Designing a minibinder against a cyanobacterial FkbM domain protein

The surface this binder covers is helical and largely hydrophobic. Aromatic and aliphatic side chains make up most of it, with a few basic residues among them. It belongs to a methyltransferase FkbM domain-containing protein from Cyanophyceae, and the binder is a 70-residue miniprotein. All structures and binding outcomes here are computed predictions, not measurements.

Target sequence: MFDSFVIVIKIKFVITSFLRTWRFILNHPLASRNLPEAIKLWFKWQVGSRILKMPVVVPFVGDSQLVAELGMTGATGNIYTGLHEFTDMAFCLHLLRVGDLFVDVGANIGSYTVLSSKVVGANSLAIEPVPTTYKRLRRNIDLNDISSLVDSRCCAAGKNHGSIKFSSDMDTTNQVVGADYKGNSIEVPVESLDYILEKLQPTLIKIDVEGFEPEVIEGSRKILTSDCLLAVLLETVDPSIEKTLRESGFQPGNYDPFKRELKTSAHNHLSNNYLWIRNLSKVEDRCKTAPQYQVLGVDF

Starting binder: MKIIKVKVINKNKEVRKLMKELYLEVAEDTFKAVNGNADKAYEVVKEFAEFLEQFQGEGDEDEFDIIFKD

Folding the sequences together gives this model.
């Protein structure tokens, strides 16, 4: 009787997890255009990962590759959707050119860095504070033979030079924690983007630091005024971030990778991140003239 | 009209109920995602059903149909 209750609870959890992924695939802007293939790739991953029970090299975009492991939500999403964050990843592919600098703040395992440097051929600066995640980032850089294009830093971006505590007991969502946090934590160095990028000219900056974006933006006031910086992608926006970006000449943008159309209006929330653009005509021209990419048999 | 015949096999009746609910929810979600196209929904849900059949254990059997209408 008690064993039957535990079995039912475990099955409910598995069903809930399955349906979450099923709905993600069905509603994904890229995967939904080739559902039979996306679902086959998902099933292959489910079977293959259980048989191998180890990290595996999987194809990504073009000749690029990623190492996927069980429990890597973002990396495994690329396997069966092609581009986990399609709109924003396609924007990176369409905007960037050889010779540009992409800054990947909160690079995680480096999916965007690999798109920027392996697929496009741009330079990248990848910033990832958690040492175990940083090793995975380095692994993907080495795997794609892009070490000559990528500079990587094991630190956090923030307001000022210093250190902060990060949770280390959350597999995929480690975040900044306070001094009174009761779980496992690590102390990591912090530098401002203004310091890190003092002599550099970025084209695109992506900031995904699990709620630490206000501190990153406060440390970026000089670099945000750089004439070379065309766009910023942010996971989170609050009134202070919006004010700083607008004062630096940025406005909201919404990108359609299929039509290659950019609209400067209030964010429509159809993408995973918030796009902020400056120099609309140059961004539009780059997106219109970008190479065509094919992922899951879908052109964009 | 397209029909998928489903068998759910397990010795626990609550597990069989939960599996039936999963099949029906998958079918409904898929049908909506393809804008009511019964042929596309059938193609996708049939792949799902065939995949799950490979992993069924021992026990009692429940049967039901999944029906897509245009």
């Amino acid at each position: 009787m008690f064993d039957s209750f535990v079995i039912v609870i475990k099955i409910k959890f598995v069903i809930t997890s399955f349906l979450r992924t099923w709905r993600f695939i069905l509603n994904h802007p890229l995967a939904s255009r080739n559902l039979p293939e996306a679902i086959k790739l998902w099933f292959k991953w489910q079977v293959g990962s259980r048989i191998l029970k180890m990290p595996v090299v999987v194809p990504f975009v073009g000749d690029s590759q990623l190492v996927a492991e069980l429990g890597m939500t973002g990396a495994t999403g690329n396997i069966y959707t092609g581009l986990h964050e399609f709109t924003d990843m396609a924007f990176c592919l369409h905007l960037l050119r050889v010779g540009d600098l992409f800054v990947d703040v909160g690079a995680n395992i480096g999916s965007y860095t690999v798109l920027s440097s392996k697929v496009v051929g741009a330079n990248s600066l990848a910033i990832e504070p958690v040492p175990t995640t940083y090793k995975r980032l380095r692994r993907n850089i080495d795997l794609n033979d892009i070490s000559s294009l990528v500079d990587s830093r094991c630190c956090a971006a923030g307001k000022n030079h210093g250190s902060i505590k990060f949770s280390s007991d959350m597999d995929t969502t480690n975040q900044v924690v306070g001094a009174d946090y009761k779980g496992n934590s690590i102390e990591v160095p912090v530098e401002s983007l203004d310091y890190i990028l003092e002599k550099l000219q970025p084209t695109l900056i992506k900031i995904d630091v699990e709620g630490f974006e206000p501190e990153v933006i406060e440390g970026s006031r000089k670099i945000l005024t750089s004439d070379c910086l065309l766009a910023v992608l942010l996971e989170t926006v609050d009134p202070s971030i919006e004010k700083t970006l607008r004062e630096s000449g940025f406005q909201p943008g919404n990108y359609d990778p299929f039509k290659r159309e950019l609209k400067t209006s209030a964010h429509n929330h159809l993408s995973n991140n918030y796009l902020w653009i400056r120099n609309l005509s140059k961004v539009e021209d780059r997106c219109k003239t970008a190479p065509q990419y094919q992922v899951l048999g879908v052109d964009f | 009209m397209k029909i998928i015949k489903v068998k759910v096999i397990n010795k626990n009746k609550e597990v069989r109920k939960l599996m039936k609910e999963l099949y029906l929810e998958v079918a409904e979600d898929t049908f909506k995602a393809v804008n009511g196209n019964a042929d596309k929904a059938y193609e996708v849900v049939k792949e799902f059903a065939e995949f799950l059949e490979q992993f069924q254990g021992e026990g009692d059997e429940d049967e039901f149909d999944i029906i897509f209408k245009d």

The starting binder meets the target with two helices. On helix 1, V15 and L18 lie against target I11, with L18 also reaching target K12. Binder L22 rests on target I15, F18 and L19, and binder V26 on target F18 and W22. Binder E25 and D29 form salt bridges with target R23, binder T30 hydrogen-bonds to target W22, and binder A33 meets target L26. Helix 2 contributes V44, F48 and F51, which together cover target F18, W22, L35, I39, F43 and V47. Each mutant is made from the best design so far, called the parent, and is compared with it.

Mutant 1. For E25Q, predicted affinity is up. On helix 1, the glutamate lies against target L19 and pairs with target R23. Glutamine keeps the L19 contact but gives up the salt bridge, which suggests that this charge is dispensable while binder D29 pairs with the same arginine. Elsewhere, binder E43 gains target P36 and binder V44 loses target I39. These shifts do not clearly explain the improvement. E25Q is carried forward.

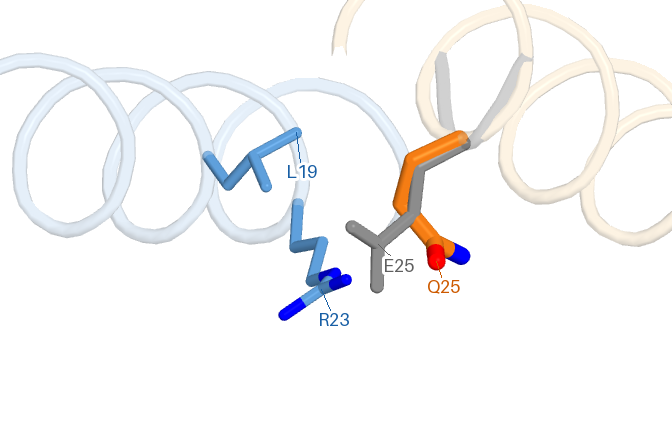
Binder mutation E25Q beside target L19 and R23, with the old side chain in gray, the new one in orange and target residues in blue. Throughout, dashed lines are the polar contacts of just the one model drawn; some don't hold up in repeat predictions, and the text doesn't count them.

Mutant 2. Applied together, L22Q and D29I are predicted to be highly detrimental to binding. In the parent, L22 sits on target I15, F18 and L19, and D29 pairs with target R23. The mutant cannot be placed reliably on the target, so its contacts are unknown. Helix 1 now offers an amide to a hydrophobic patch and a hydrocarbon to an arginine, and either mismatch could be responsible. The parent stays.

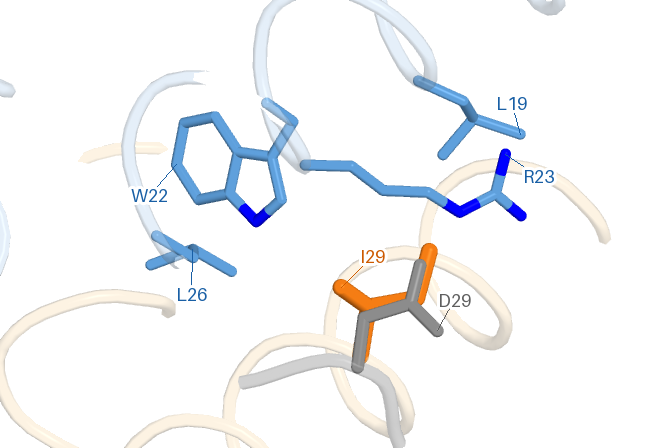
Binder mutation D29I with target L19, W22, R23 and L26.

Mutant 3. The binder is modified through L18K, E43R and F48L, and its predicted affinity falls steeply. Beforehand, binder L18 touches target I11 and K12, binder E43 touches target P36, and binder F48 meets target F18, W22 and F43. No dependable pose emerges afterward. The new lysine may be repelled by target K12, and leucine may fill the aromatic cluster poorly, but the mutations cannot be judged separately. None is kept.

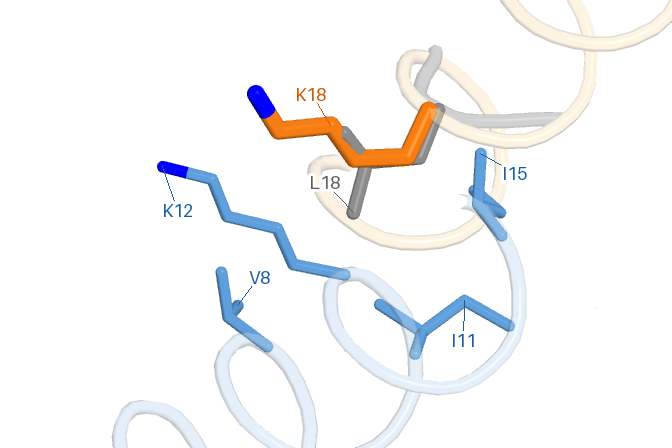
Binder mutation L18K with target V8, I11, K12 and I15.

Mutant 4. After Q25E and D65E, the modelled interface is plausibly as stable as before. Glutamate at binder position 25 keeps target L19 and restores the salt bridge to target R23. Position 65, on the binder's second strand, makes no lasting target contact with either side chain. The restored ion pair brings no evident benefit, perhaps because pairing charges means stripping away some of their water. The parent is retained.

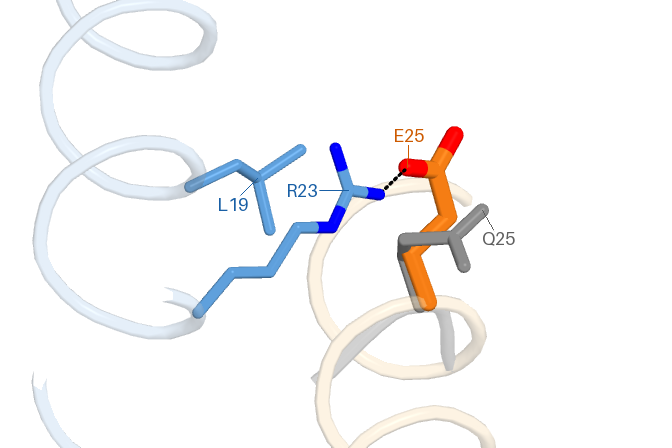
Binder mutation Q25E with target L19 and R23.

Mutant 5. As a result of Q25E, V44L and L52M, predicted affinity is gained. On helix 2, V44 touches target W22 and L35, whereas the longer leucine leaves W22 and spans target L35, P36 and I39. Binder E25 regains its salt bridge, and position 52 has no steady target contact before or after. Binder E43 loses target P36, and binder F51 loses target V47. Better hydrophobic packing by L44 is a likely explanation, though it is not tested alone. All three mutations enter the parent.

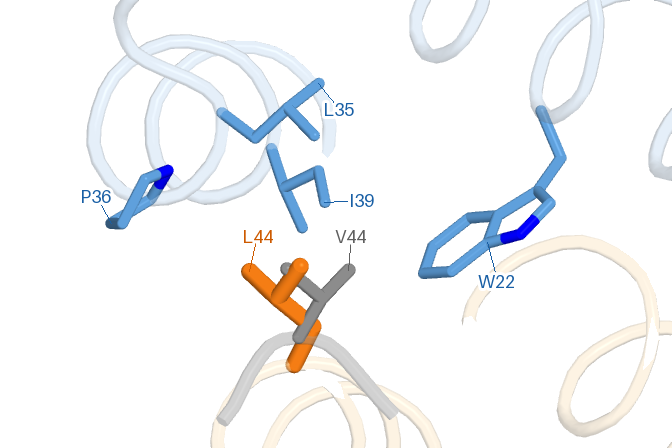
Binder mutation V44L with target W22, L35, P36 and I39.

Mutant 6. Modelling suggests that, upon L18Y, T30R and F48I, the binder loses much of its affinity. In the parent, L18 lies along target K12, T30 hydrogen-bonds to target W22, and F48 sits among target F18, W22 and F43. The mutant's placement is too uncertain to read contacts from. Tyrosine and arginine may crowd the face of helix 1, while isoleucine lacks the flat ring that seems to suit the target's aromatics. The parent is unchanged.

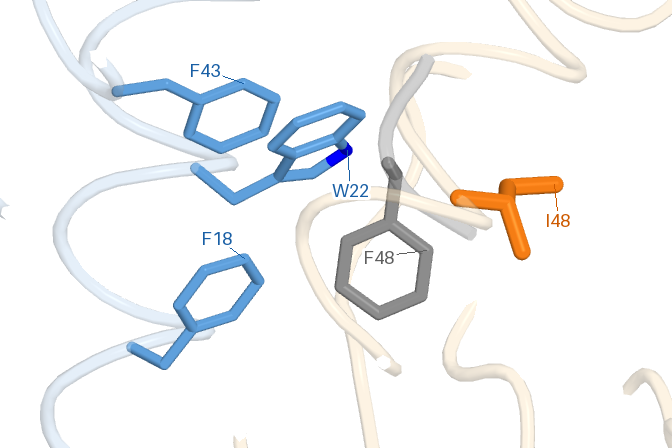
Binder mutation F48I, laid onto the parent's pose, with target F18, W22 and F43.

Mutant 7. For V15W with V26I, predicted affinity is sharply down. Both sit on helix 1. Tryptophan touches target I11, as valine does, and isoleucine extends position 26 from target W22 to target F18 and L19 as well. Binder M19 gains target I15, while binder L44 loses target I39. The contacts do not explain so large a drop, although the added bulk might disturb how the helices settle. Neither mutation is kept.

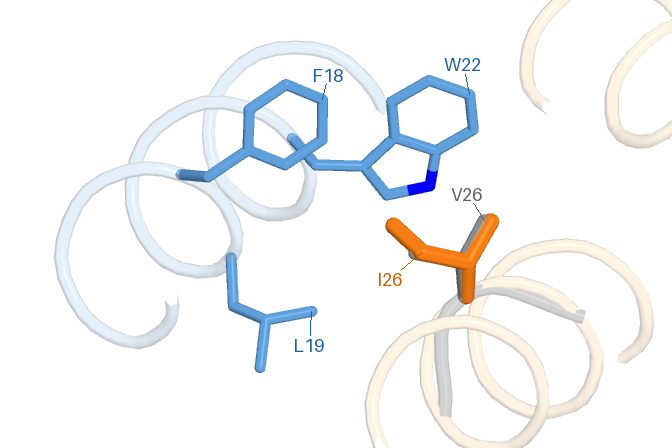
Binder mutation V26I with target F18, L19 and W22.

Mutant 8. Applied to this binder, E47L is predicted to be beneficial for binding. The glutamate on helix 2 lies against target F43, a poor partner for a charge. Leucine instead meets target P36, I39 and K40, and binder E43 regains target P36. The gain plausibly comes from matching a nonpolar side chain to a nonpolar surface, since even lysine offers a hydrocarbon stem to lean on. E47L is carried forward.

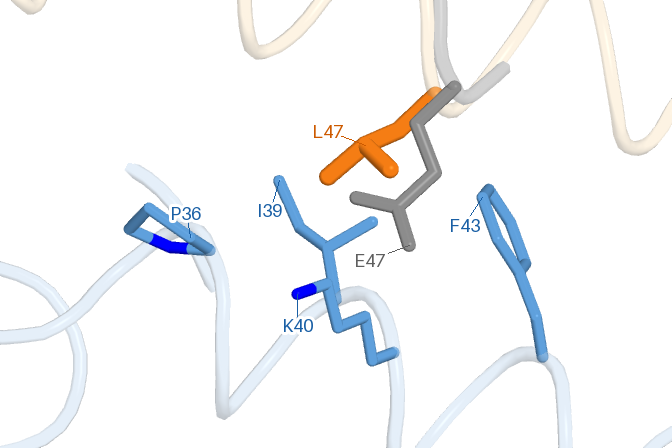
Binder mutation E47L with target P36, I39, K40 and F43.

Mutant 9. The binder is modified through V26I alone, and its predicted affinity holds steady. Isoleucine again adds target F18 and L19 to the contact with target W22. Binder E14 gains target V8, but binder L22 loses target F18, so the extra methyl group may simply redistribute the packing. This points to V15W as the likelier problem in mutant 7, although the two parents differ at position 47. V26I is not adopted.

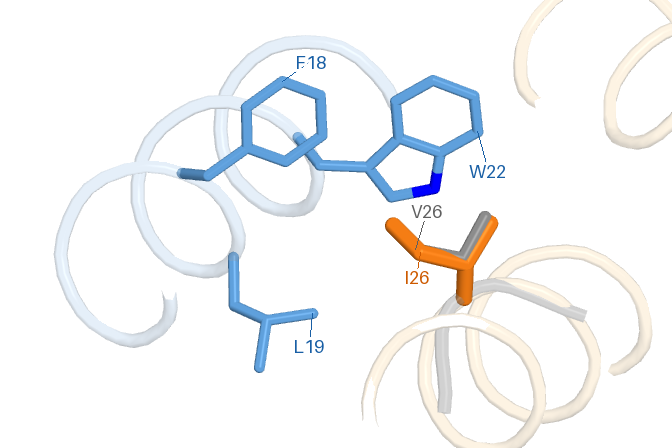
Binder mutation V26I beside target F18, L19 and W22.

Mutant 10. After E14D and F51V, the modelled interface is plausibly far less stable. Binder position 14, on helix 1, only grazes target V8 with either acid. On helix 2, F51 reaches target F43 and Q46, whereas valine reaches only F43. Binder E43 and L47 also lose target P36. Removing the large ring looks like the costlier mutation, but the pair does not establish that. The parent stands.

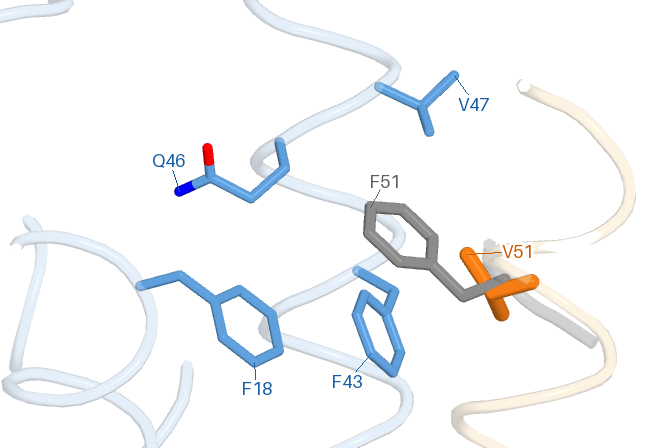
Binder mutation F51V with target F18, F43, Q46 and V47.

Mutant 11. As a result of E25Q and K40L, the binder is expected to gain affinity. Glutamine again keeps target L19 and gives up the salt bridge to target R23. On helix 2, K40 has no persistent target contact, while leucine settles on target P36, which binder L47 releases. Both mutations may help: E25Q is favorable alone in mutant 1, and leucine suits the nonpolar proline ring. This mutant becomes the parent.

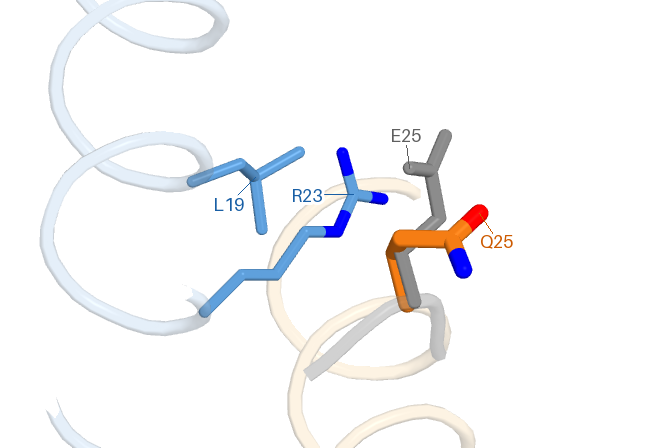
Binder mutation E25Q with target L19 and R23.

Mutant 12. Modelling suggests that, upon D29S, V34I and L44F, the binder loses a great deal of affinity. In the parent, D29 pairs with target R23, V34 brushes target L35, and L44 fits against target L35, P36 and I39. The mutant has no trustworthy pose. With Q25 already neutral, serine removes the arginine's remaining acidic partner, and phenylalanine may be too bulky at position 44. The cause stays unresolved, and all three mutations are dropped.

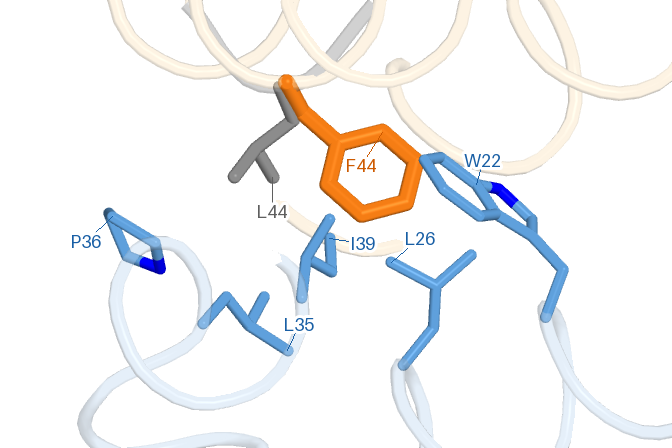
Binder mutation L44F, laid onto the parent's pose, with target W22, L26, L35, P36 and I39.

Mutant 13. For L22Q alone, predicted affinity is far down. Leucine in the middle of helix 1 bridges target I15, F18 and L19, while glutamine keeps only I15. The side chains are similar in size, so polarity is the probable cause: an amide finds no hydrogen-bond partner among these nonpolar groups. This mutation could also account for mutant 2, though that does not clear D29I. The parent keeps L22.

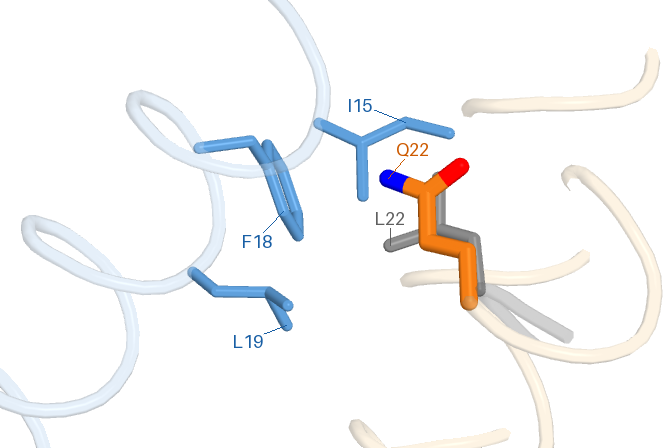
Binder mutation L22Q with target I15, F18 and L19.

Mutant 14. Applied to this binder, Q25W is predicted to be strongly detrimental to binding. Glutamine touches target L19, and tryptophan keeps that contact while adding target I15. The contacts alone do not account for the loss. Since glutamine and glutamate are both tolerated, this spot on helix 1 may prefer a flexible polar side chain to a large rigid ring. Q25 stays.

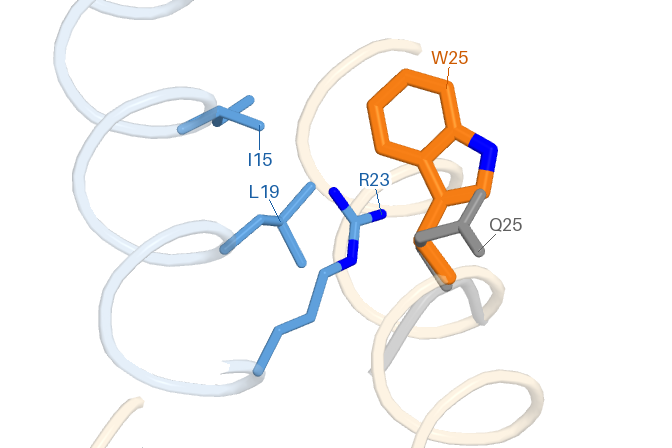
Binder mutation Q25W with target I15, L19 and R23.

Mutant 15. The binder is modified through F51K, and its computed affinity falls a long way. Phenylalanine covers target F43, Q46 and V47, whereas lysine retains only F43. Contacts shift along helix 2, with binder M52 and F55 gaining target F43 while binder L40 and E43 lose target P36. A similar loss at P36 appears in mutant 10, suggesting that the ring helps seat the whole helix. The parent keeps F51.

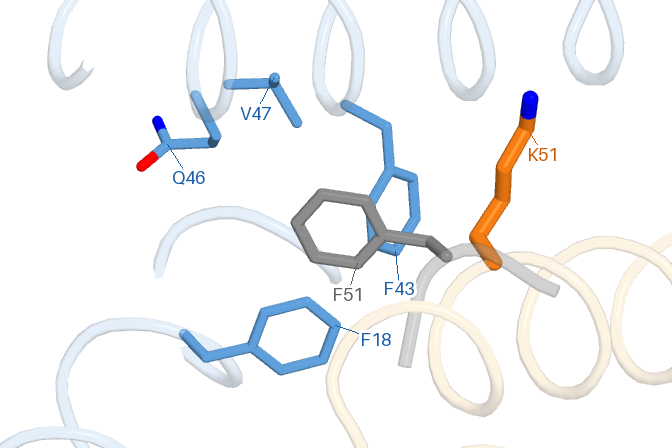
Binder mutation F51K with target F18, F43, Q46 and V47.

Mutant 16. After E14S and L22K, the predicted interface is plausibly much less stable. In the parent, E14 only skims target V8, while L22 is well engaged with target I15, F18 and L19. No reliable bound arrangement is found for the mutant. A charge on that hydrophobic patch is the likely cause, in keeping with L22Q, although E14S is not tested separately. Neither mutation is kept.

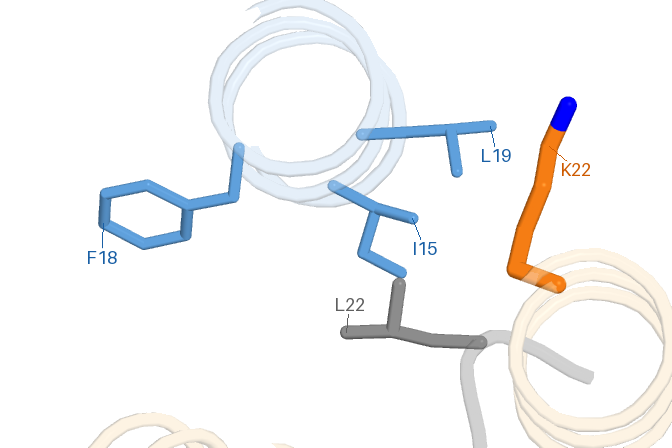
Binder mutation L22K with target I15, F18 and L19.

The best design overall is mutant 11, which is predicted to bind far better than the start. It carries E25Q, K40L, V44L, E47L and L52M.

Final binder: MKIIKVKVINKNKEVRKLMKELYLQVAEDTFKAVNGNADLAYELVKLFAEFMEQFQGEGDEDEFDIIFKD

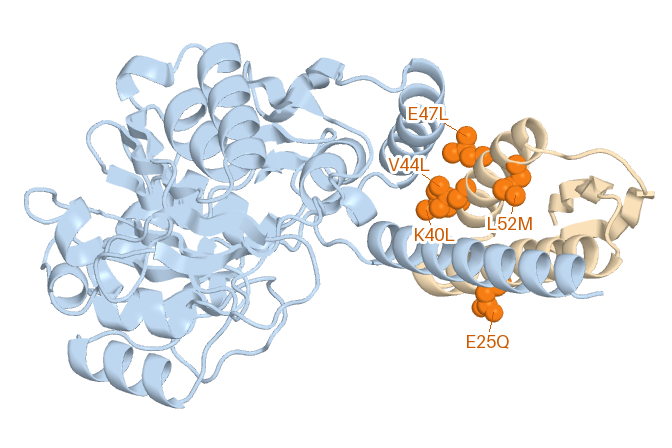
The whole final complex, with the target in pale blue, the binder in pale orange and the side chains that differ from the start as orange spheres.

Against this target, the predictions favor a continuous hydrophobic face across both binder helices. The clearest preferences are for leucine at binder position 22, against target I15, F18 and L19, and phenylalanine at 51, against target F43, Q46 and V47. Binder F48 also appears to belong among target F18, W22 and F43, though it is only replaced alongside other mutations. Leucines at binder positions 40, 44 and 47 are favored over the target stretch from L35 to K40, with the most direct evidence for 47.

Around this core, the favored design keeps modest aliphatic side chains at binder positions 15, 18 and 26, and a neutral glutamine at 25. Its polar links are binder D29 to target R23, binder T30 to target W22 and binder N12 to target S4, none of them tested alone. The predictions disfavor polar or charged residues at binder position 22, lysine and probably small side chains at 51, and tryptophan at 25 and probably at 15. They favor side chains matched to the local surface in size and polarity over those that simply touch more of it.